# Mutating a nanobody against a Selenomonadaceae helix-turn-helix domain-containing protein

Target sequence: MNRIKELRTVKHLTQEELGHILNVQKAAISKYENGRAEPSVDVLKKLSALFGVSSDYILGISPNDTPDASPAPSTAAAPSITPQDRELLRKYHELDQRGRQAVLDTIEREHSYTAPKVEDTGT

Starting nanobody (both chains are numbered sequentially): QVQLQESGGGLVQPGGSLRLSCIASGRTSGITWMGWFRQVPGKERTFVSGIFLSDGSAYYVNSVKGRFTISRDRAKNTVYLQMNSLKPEDTAVYYCAASAYGSYKFYWGQGTQVTVSS

Predicted structure:
Amino acid sequence: MNRIKELRTVKHLTQEELGHILNVQKAAISKYENGRAEPSVDVLKKLSALFGVSSDYILGISPNDTPDASPAPSTAAAPSITPQDRELLRKYHELDQRGRQAVLDTIEREHSYTAPKVEDTGT
Amino acid sequence: QVQLQESGGGLVQPGGSLRLSCIASGRTSGITWMGWFRQVPGKERTFVSGIFLSDGSAYYVNSVKGRFTISRDRAKNTVYLQMNSLKPEDTAVYYCAASAYGSYKFYWGQGTQVTVSS
Repeated sequence: MNRIKELRTVKHLTQEELGHILNVQKAAISKYENGRAEPSVDVLKKLSALFGVSSDYILGISPNDTPDASPAPSTAAAPSITPQDRELLRKYHELDQRGRQAVLDTIEREHSYTAPKVEDTGT
Repeated sequence: QVQLQESGGGLVQPGGSLRLSCIASGRTSGITWMGWFRQVPGKERTFVSGIFLSDGSAYYVNSVKGRFTISRDRAKNTVYLQMNSLKPEDTAVYYCAASAYGSYKFYWGQGTQVTVSS
């Protein structure tokens, strides 16, 4: 699922206004947001410029919102923090976009079979 | 951070013209898009016109096409809105907005009043 609706909403734009900015119909914006159509490369470049984030972030491929993946954006994850978690986050931020996606896929798989636990090392 | 300063608003008769300016300062190298919105008291701020700084592509809400022209001066980090054939319904506070890499929200100026009345 792409992030077009989220990003539009943060900027307080209506679908009609976003359509005017991109020179597309309001209906096209609606289709992009619900996944019934994909924006063209030209539209995606304009969305990236308007929202100030990478095309991959807009498409939901990357959690990183920088266009040229820097190894150190601090926004990769919002976990409860252990020393091991901090080291993983540090290394994650140093990866390129492909590497970050691979790590996120692994984290999601492991998280999905592991029951979430509040930090319970006893009292 | 980016700071925006509008100027050029005022009182004008119907059919008249005004030119708004918006000067960007601060961390301007990351700005990707600049534009104009307007707000009538008691209503939400709405899009008027915008320009992409990479290629100069300009876009307009339908009600101002053919009357308003957005342009830029890259050397001065300034965007202009030339407003011709002004109508009473163009009366509003006009705000300059900018998008920059690393910011999800628009940067906003403080606004300049445009009043079109006979």

Every structure and outcome here comes from computational prediction, with nothing measured in the lab.

## K105A

The K105A mutant is a keeper, predicted to bind better than the starting design. Lys105 in the binder's CDR3 only grazes target Val10 and Lys11, and alanine still grazes Lys11 as the pose shifts. Removing a positive charge beside a target lysine may explain the gain. This mutant becomes the incumbent.

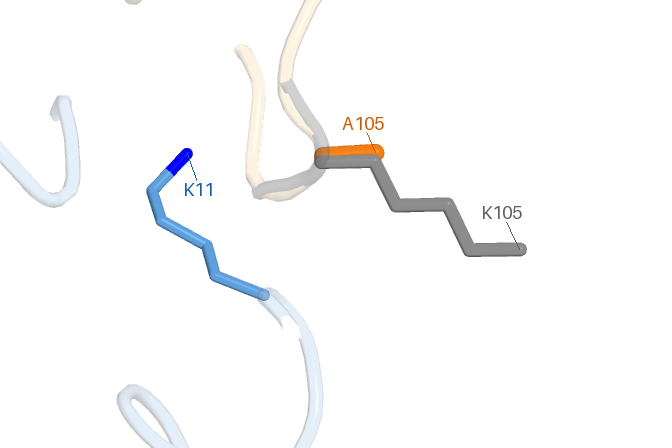
K105A beside target Lys11, with the old side chain in gray, the new one in orange and target residues in blue. Only one of the repeated predictions is pictured each time, with dashes for its possible hydrogen bonds; some don't hold up in repeat predictions, and the text doesn't count them.

## A58T

With A58T, the binder is predicted to bind far more weakly than the incumbent. Neither residue at this CDR2 position contacts the target steadily. The pose shifts and binder Tyr59 gains packing against target Leu22, but the contacts do not explain the loss.

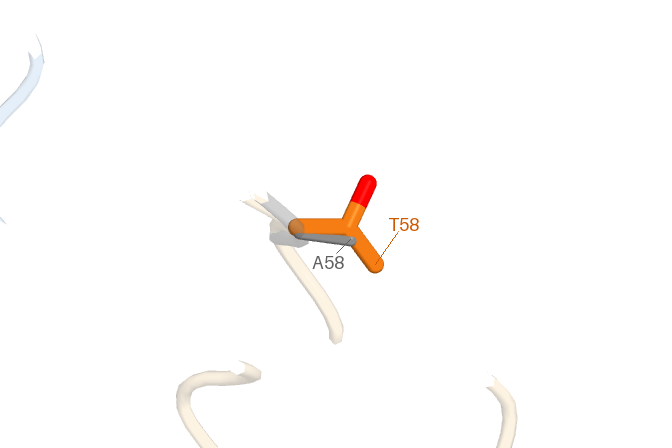
A58T, with no target residue close enough to draw.

## L53I+Y59K

For L53I+Y59K, the predicted result is a loss relative to the incumbent. Binder position 53 has no steady contact either way. Tyr59, also in CDR2, lies against target Ile21, Asn23 and Lys46 and hydrogen-bonds to Lys46. In a shifted pose, lysine packs against His20, Ile21 and Asn23 but brings its charge close to Lys46. Repulsion is plausible, though the mutations are not separated.

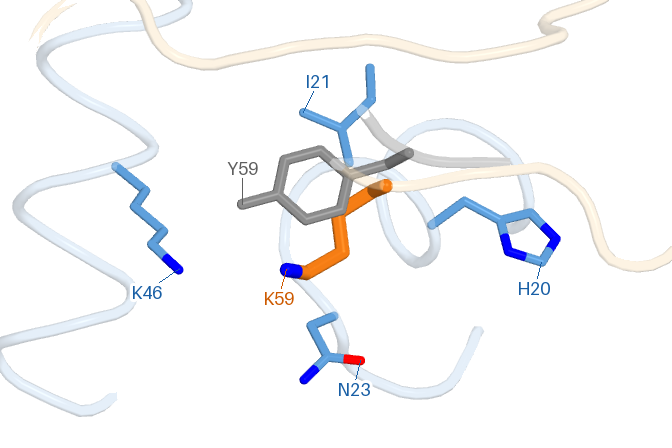
Y59K with target His20, Ile21, Asn23 and Lys46.

## S99D

The S99D mutant is dropped, with far worse predicted binding. Ser99 in CDR3 rests against target Leu50 and hydrogen-bonds to its backbone. With aspartate, no reliable binding arrangement emerges. A carboxylate normally cannot donate a hydrogen bond as serine does, and is probably costly to bury beside leucine.

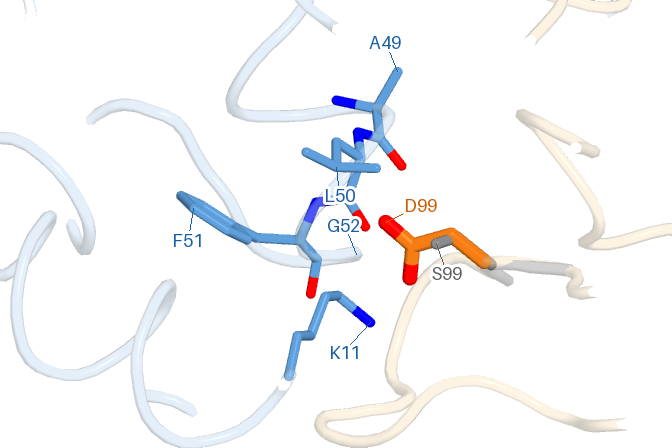
S99D overlaid on the earlier pose, near target Ala49, Leu50 and Phe51.

## T32Y+Y59F

T32Y+Y59F is expected to bind far more weakly than the incumbent. Thr32 in CDR1 sits against target Ala49 and hydrogen-bonds to its backbone, a fit that bulky tyrosine may spoil. Phe59 lacks the hydroxyl for bonding to target Lys46. The mutant cannot be placed confidently, and either change could contribute.

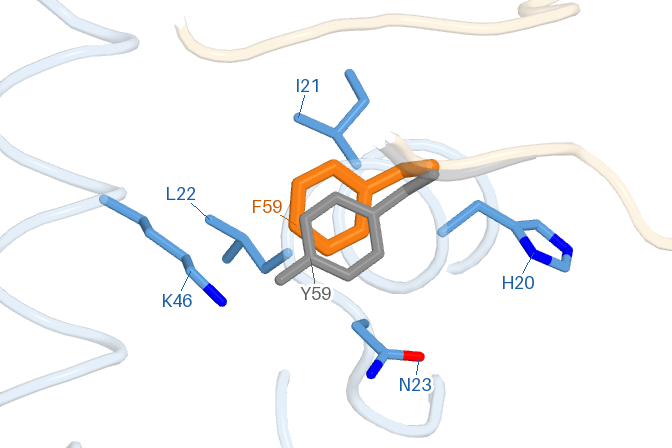
Y59F overlaid on the earlier pose, near target Ile21, Asn23 and Lys46.

## Y101L+S103G

The computed result for Y101L+S103G is a loss of binding. In the incumbent's CDR3, Tyr101 packs against target Gly52, which leucine only brushes. Ser103 skims target Lys11 and Phe51, and glycine skims just Phe51. The pose moves, perhaps because of thinner packing or a more flexible loop.

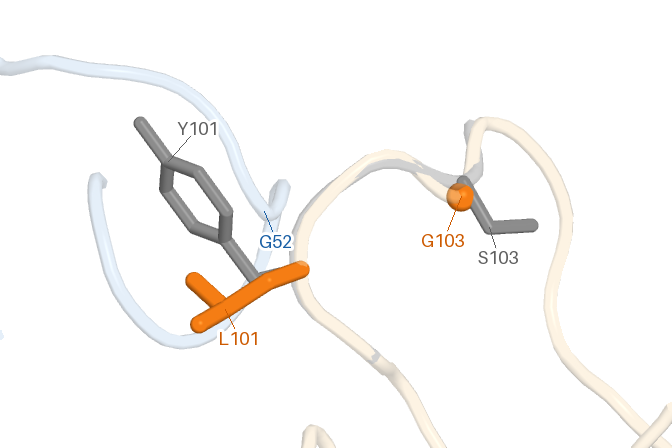
Y101L+S103G near target Gly52.

## Y104I

The Y104I mutant brings no clear gain or loss in predicted binding. In a shifted pose, this CDR3 position trades packing on target Val53 for Val10 and keeps its backbone hydrogen bond to Lys11. The aromatic ring appears dispensable. The incumbent retains Tyr104.

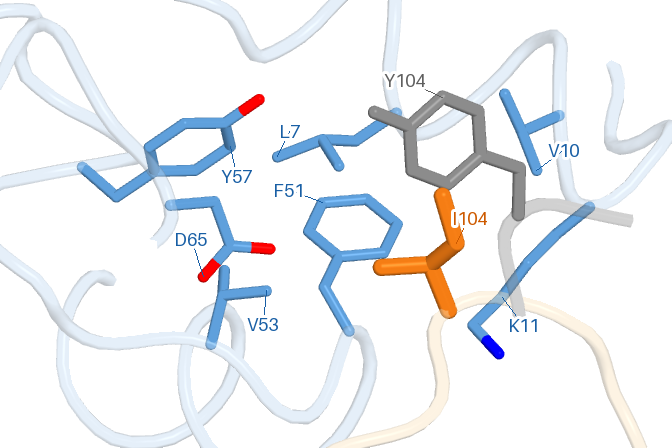
Y104I among target Val10, Lys11 and Val53.

## F52Y+Y59F

F52Y+Y59F is modelled as a weaker binder than the incumbent. Phe52 in CDR2 packs against target Ile21, Lys46 and Ala49. Tyrosine keeps the latter two but replaces the Ile21 packing with a hydrogen bond to its backbone. Phe59 retains its packing and loses the Lys46 hydrogen bond, and the pose shifts. The new polar contact apparently does not repay what is lost.

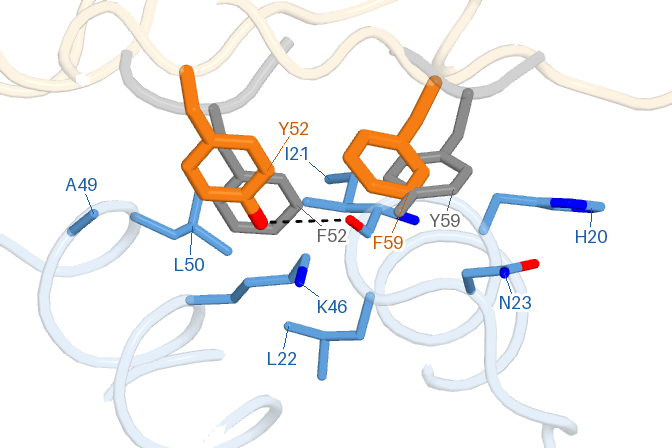
F52Y+Y59F with target Ile21, Asn23, Lys46 and Ala49.

## T28I+Y104T

For T28I+Y104T, the prediction is a gain over the incumbent. Position 28 in CDR1 makes no steady contact before or after. Thr104 keeps the backbone hydrogen bond to target Lys11 and packs against Leu7 instead of Val53. A compact side chain may suit this helix face, but Ile28 could also help indirectly. Both mutations are carried forward.

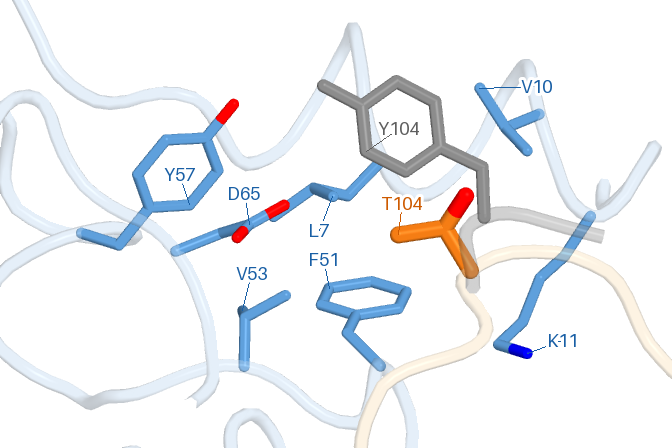
Y104T with target Leu7, Lys11 and Val53.

## S103N+A105G

The S103N+A105G mutant leaves predicted binding about unchanged. Like serine, Asn103 only brushes target Lys11, Phe51 and Gly52. Gly105 gains a backbone hydrogen bond to Lys11 as the pose shifts, though glycine's flexibility may offset that benefit. The incumbent stands.

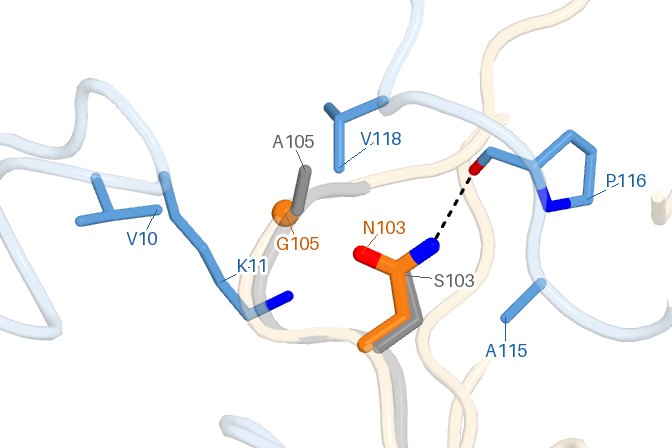
S103N+A105G, with target Val10 and Lys11 among the residues drawn.

## W33M+A105Y

With W33M+A105Y, predicted binding is far weaker than the incumbent's. Met33 in CDR1 keeps tryptophan's partners, target Ile21 and Leu50, while Tyr105 adds packing on Val10 and a backbone hydrogen bond to Lys11. These contacts do not account for the loss. Methionine may cover the hydrophobic patch less well, or tyrosine may crowd CDR3.

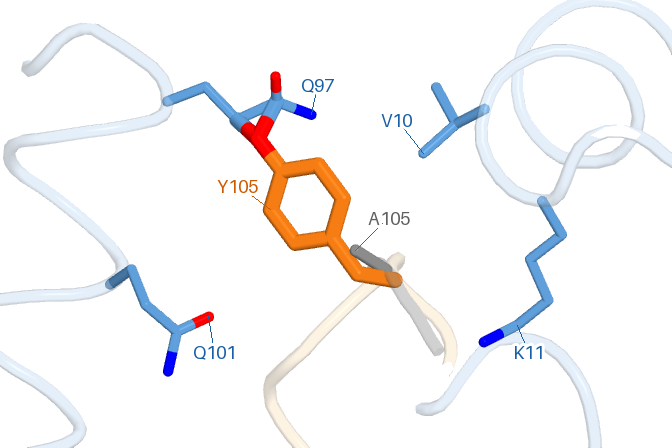
A105Y, with target Val10 and Lys11 among the residues drawn.

## F52Y+Y101R

F52Y+Y101R gives a predicted loss relative to the incumbent. Tyr52 again swaps packing on target Ile21 for a hydrogen bond to its backbone, and Arg101 only grazes target Gly52. Both mutants containing Tyr52 fare worse, which casts suspicion on the added hydroxyl without isolating it.

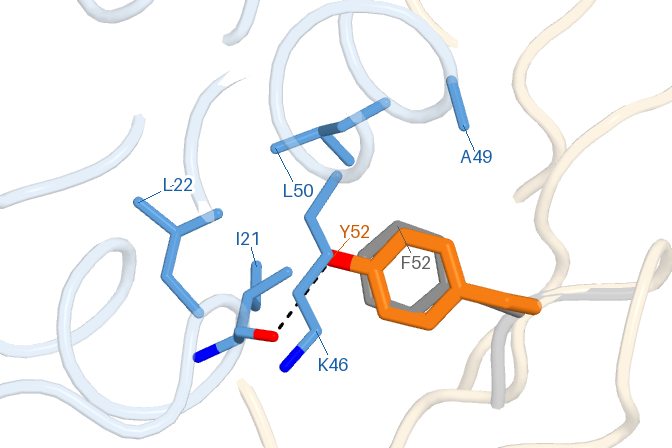
F52Y with target Ile21, Lys46 and Ala49.

## G102Q+T104V

The G102Q+T104V mutant is dropped, as it is expected to bind far worse. Gln102 preserves the backbone-to-backbone hydrogen bond with target Gly52. Val104 still bonds to Lys11 but packs on Val10 instead of Leu7. The pose shifts, bringing binder Phe52 against target Leu50. The contacts explain little, though CDR3 may need a backbone conformation that glycine adopts most easily.

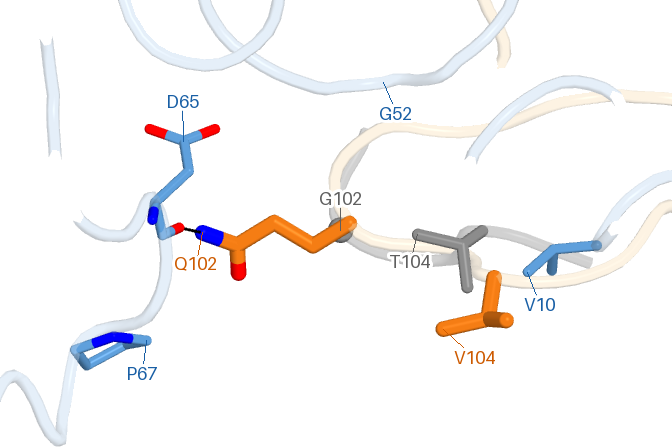
G102Q+T104V near target Val10, Gly52, Asp65 and Pro67.

## F52L+Y101G

F52L+Y101G is predicted to bind far more weakly than the incumbent. It removes the rings that rest on target Ile21, Lys46 and Ala49 and on Gly52, and no dependable pose is found. Leucine may underfill the space at binder position 52, while a second consecutive glycine may loosen CDR3.

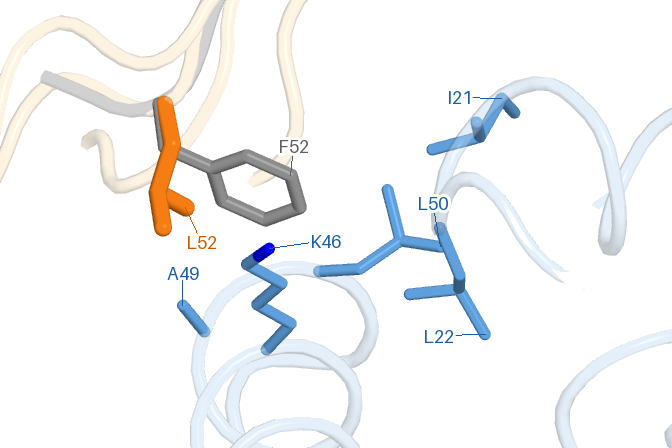
F52L overlaid on the earlier pose, near target Ile21, Lys46 and Ala49.

## Y59N+T104W

For Y59N+T104W, the computed result is rough parity with the incumbent. Asn59 keeps only the packing on target Ile21, giving up Asn23 and Lys46. In a shifted pose, Trp104 spreads across target Glu6, Leu7, Val10, Val53 and Tyr57 and retains the backbone bond to Lys11. The effects may cancel, or both may be small. Neither mutation is carried forward from this mutant.

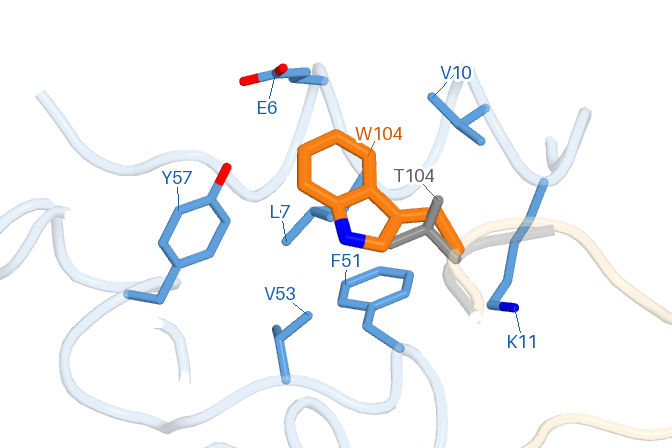
T104W among target Glu6, Leu7, Val10, Lys11, Val53 and Tyr57.

## Y59N+Y101R

The Y59N+Y101R mutant is a keeper, with better predicted binding. Asn59 again packs only on target Ile21, while Arg101 lies against Pro67 instead of Gly52. No salt bridge appears, and the contacts offer no clear reason for the gain. Each mutation has already appeared in a pair that brought no improvement, so the credit goes to the combination, which becomes the incumbent.

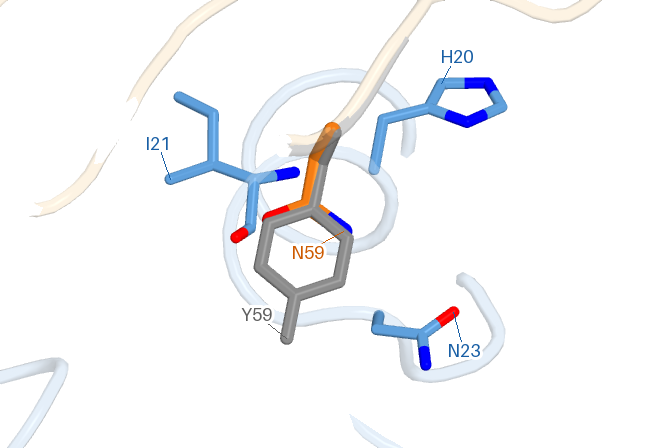
Y59N near target His20, Ile21 and Asn23.

## The final design

The best design carries T28I+Y59N+Y101R+Y104T+K105A. It has a confidently modelled interface and is predicted to bind far better than the starting nanobody.

Final sequence: QVQLQESGGGLVQPGGSLRLSCIASGRISGITWMGWFRQVPGKERTFVSGIFLSDGSANYVNSVKGRFTISRDRAKNTVYLQMNSLKPEDTAVYYCAASARGSTAFYWGQGTQVTVSS

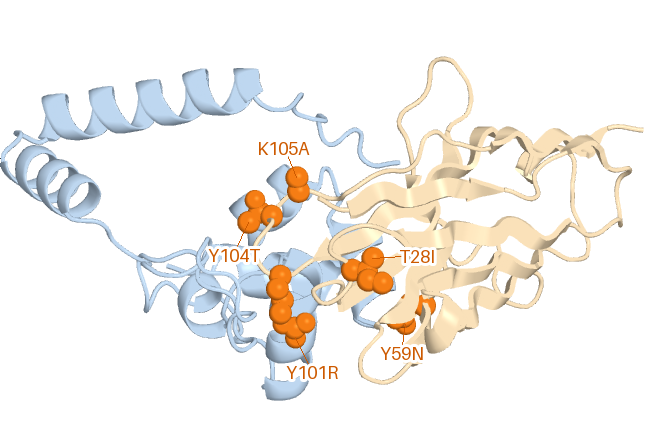
The final complex, with the target in pale blue, the binder in pale orange and the mutated side chains as orange spheres.

## What this target wants

The predictions favor large hydrophobic side chains over the target's helical Ile21 and Leu50 and nearby Leu13. Binder Trp33 and Phe52 cover this surface along with Phe37, Phe47 and Phe106, though those last three are never varied. They also favor small residues that hydrogen-bond to the target backbone: Thr32 to Ala49, Ser99 to Leu50 and Gly102 to Gly52.

The edges look more permissive. Binder position 104 bonds to target Lys11 through its backbone with every side chain tried, and threonine is the one retained. Alanine suits position 105, and Asn59 with Arg101 is favored as a pair.

The clearest changes to avoid are aspartate at binder position 99 and threonine at 58, each very costly alone in prediction. Evidence from paired mutations also argues against replacing Trp33, Phe52 or Gly102, enlarging Thr32, or placing lysine at 59 beside target Lys46.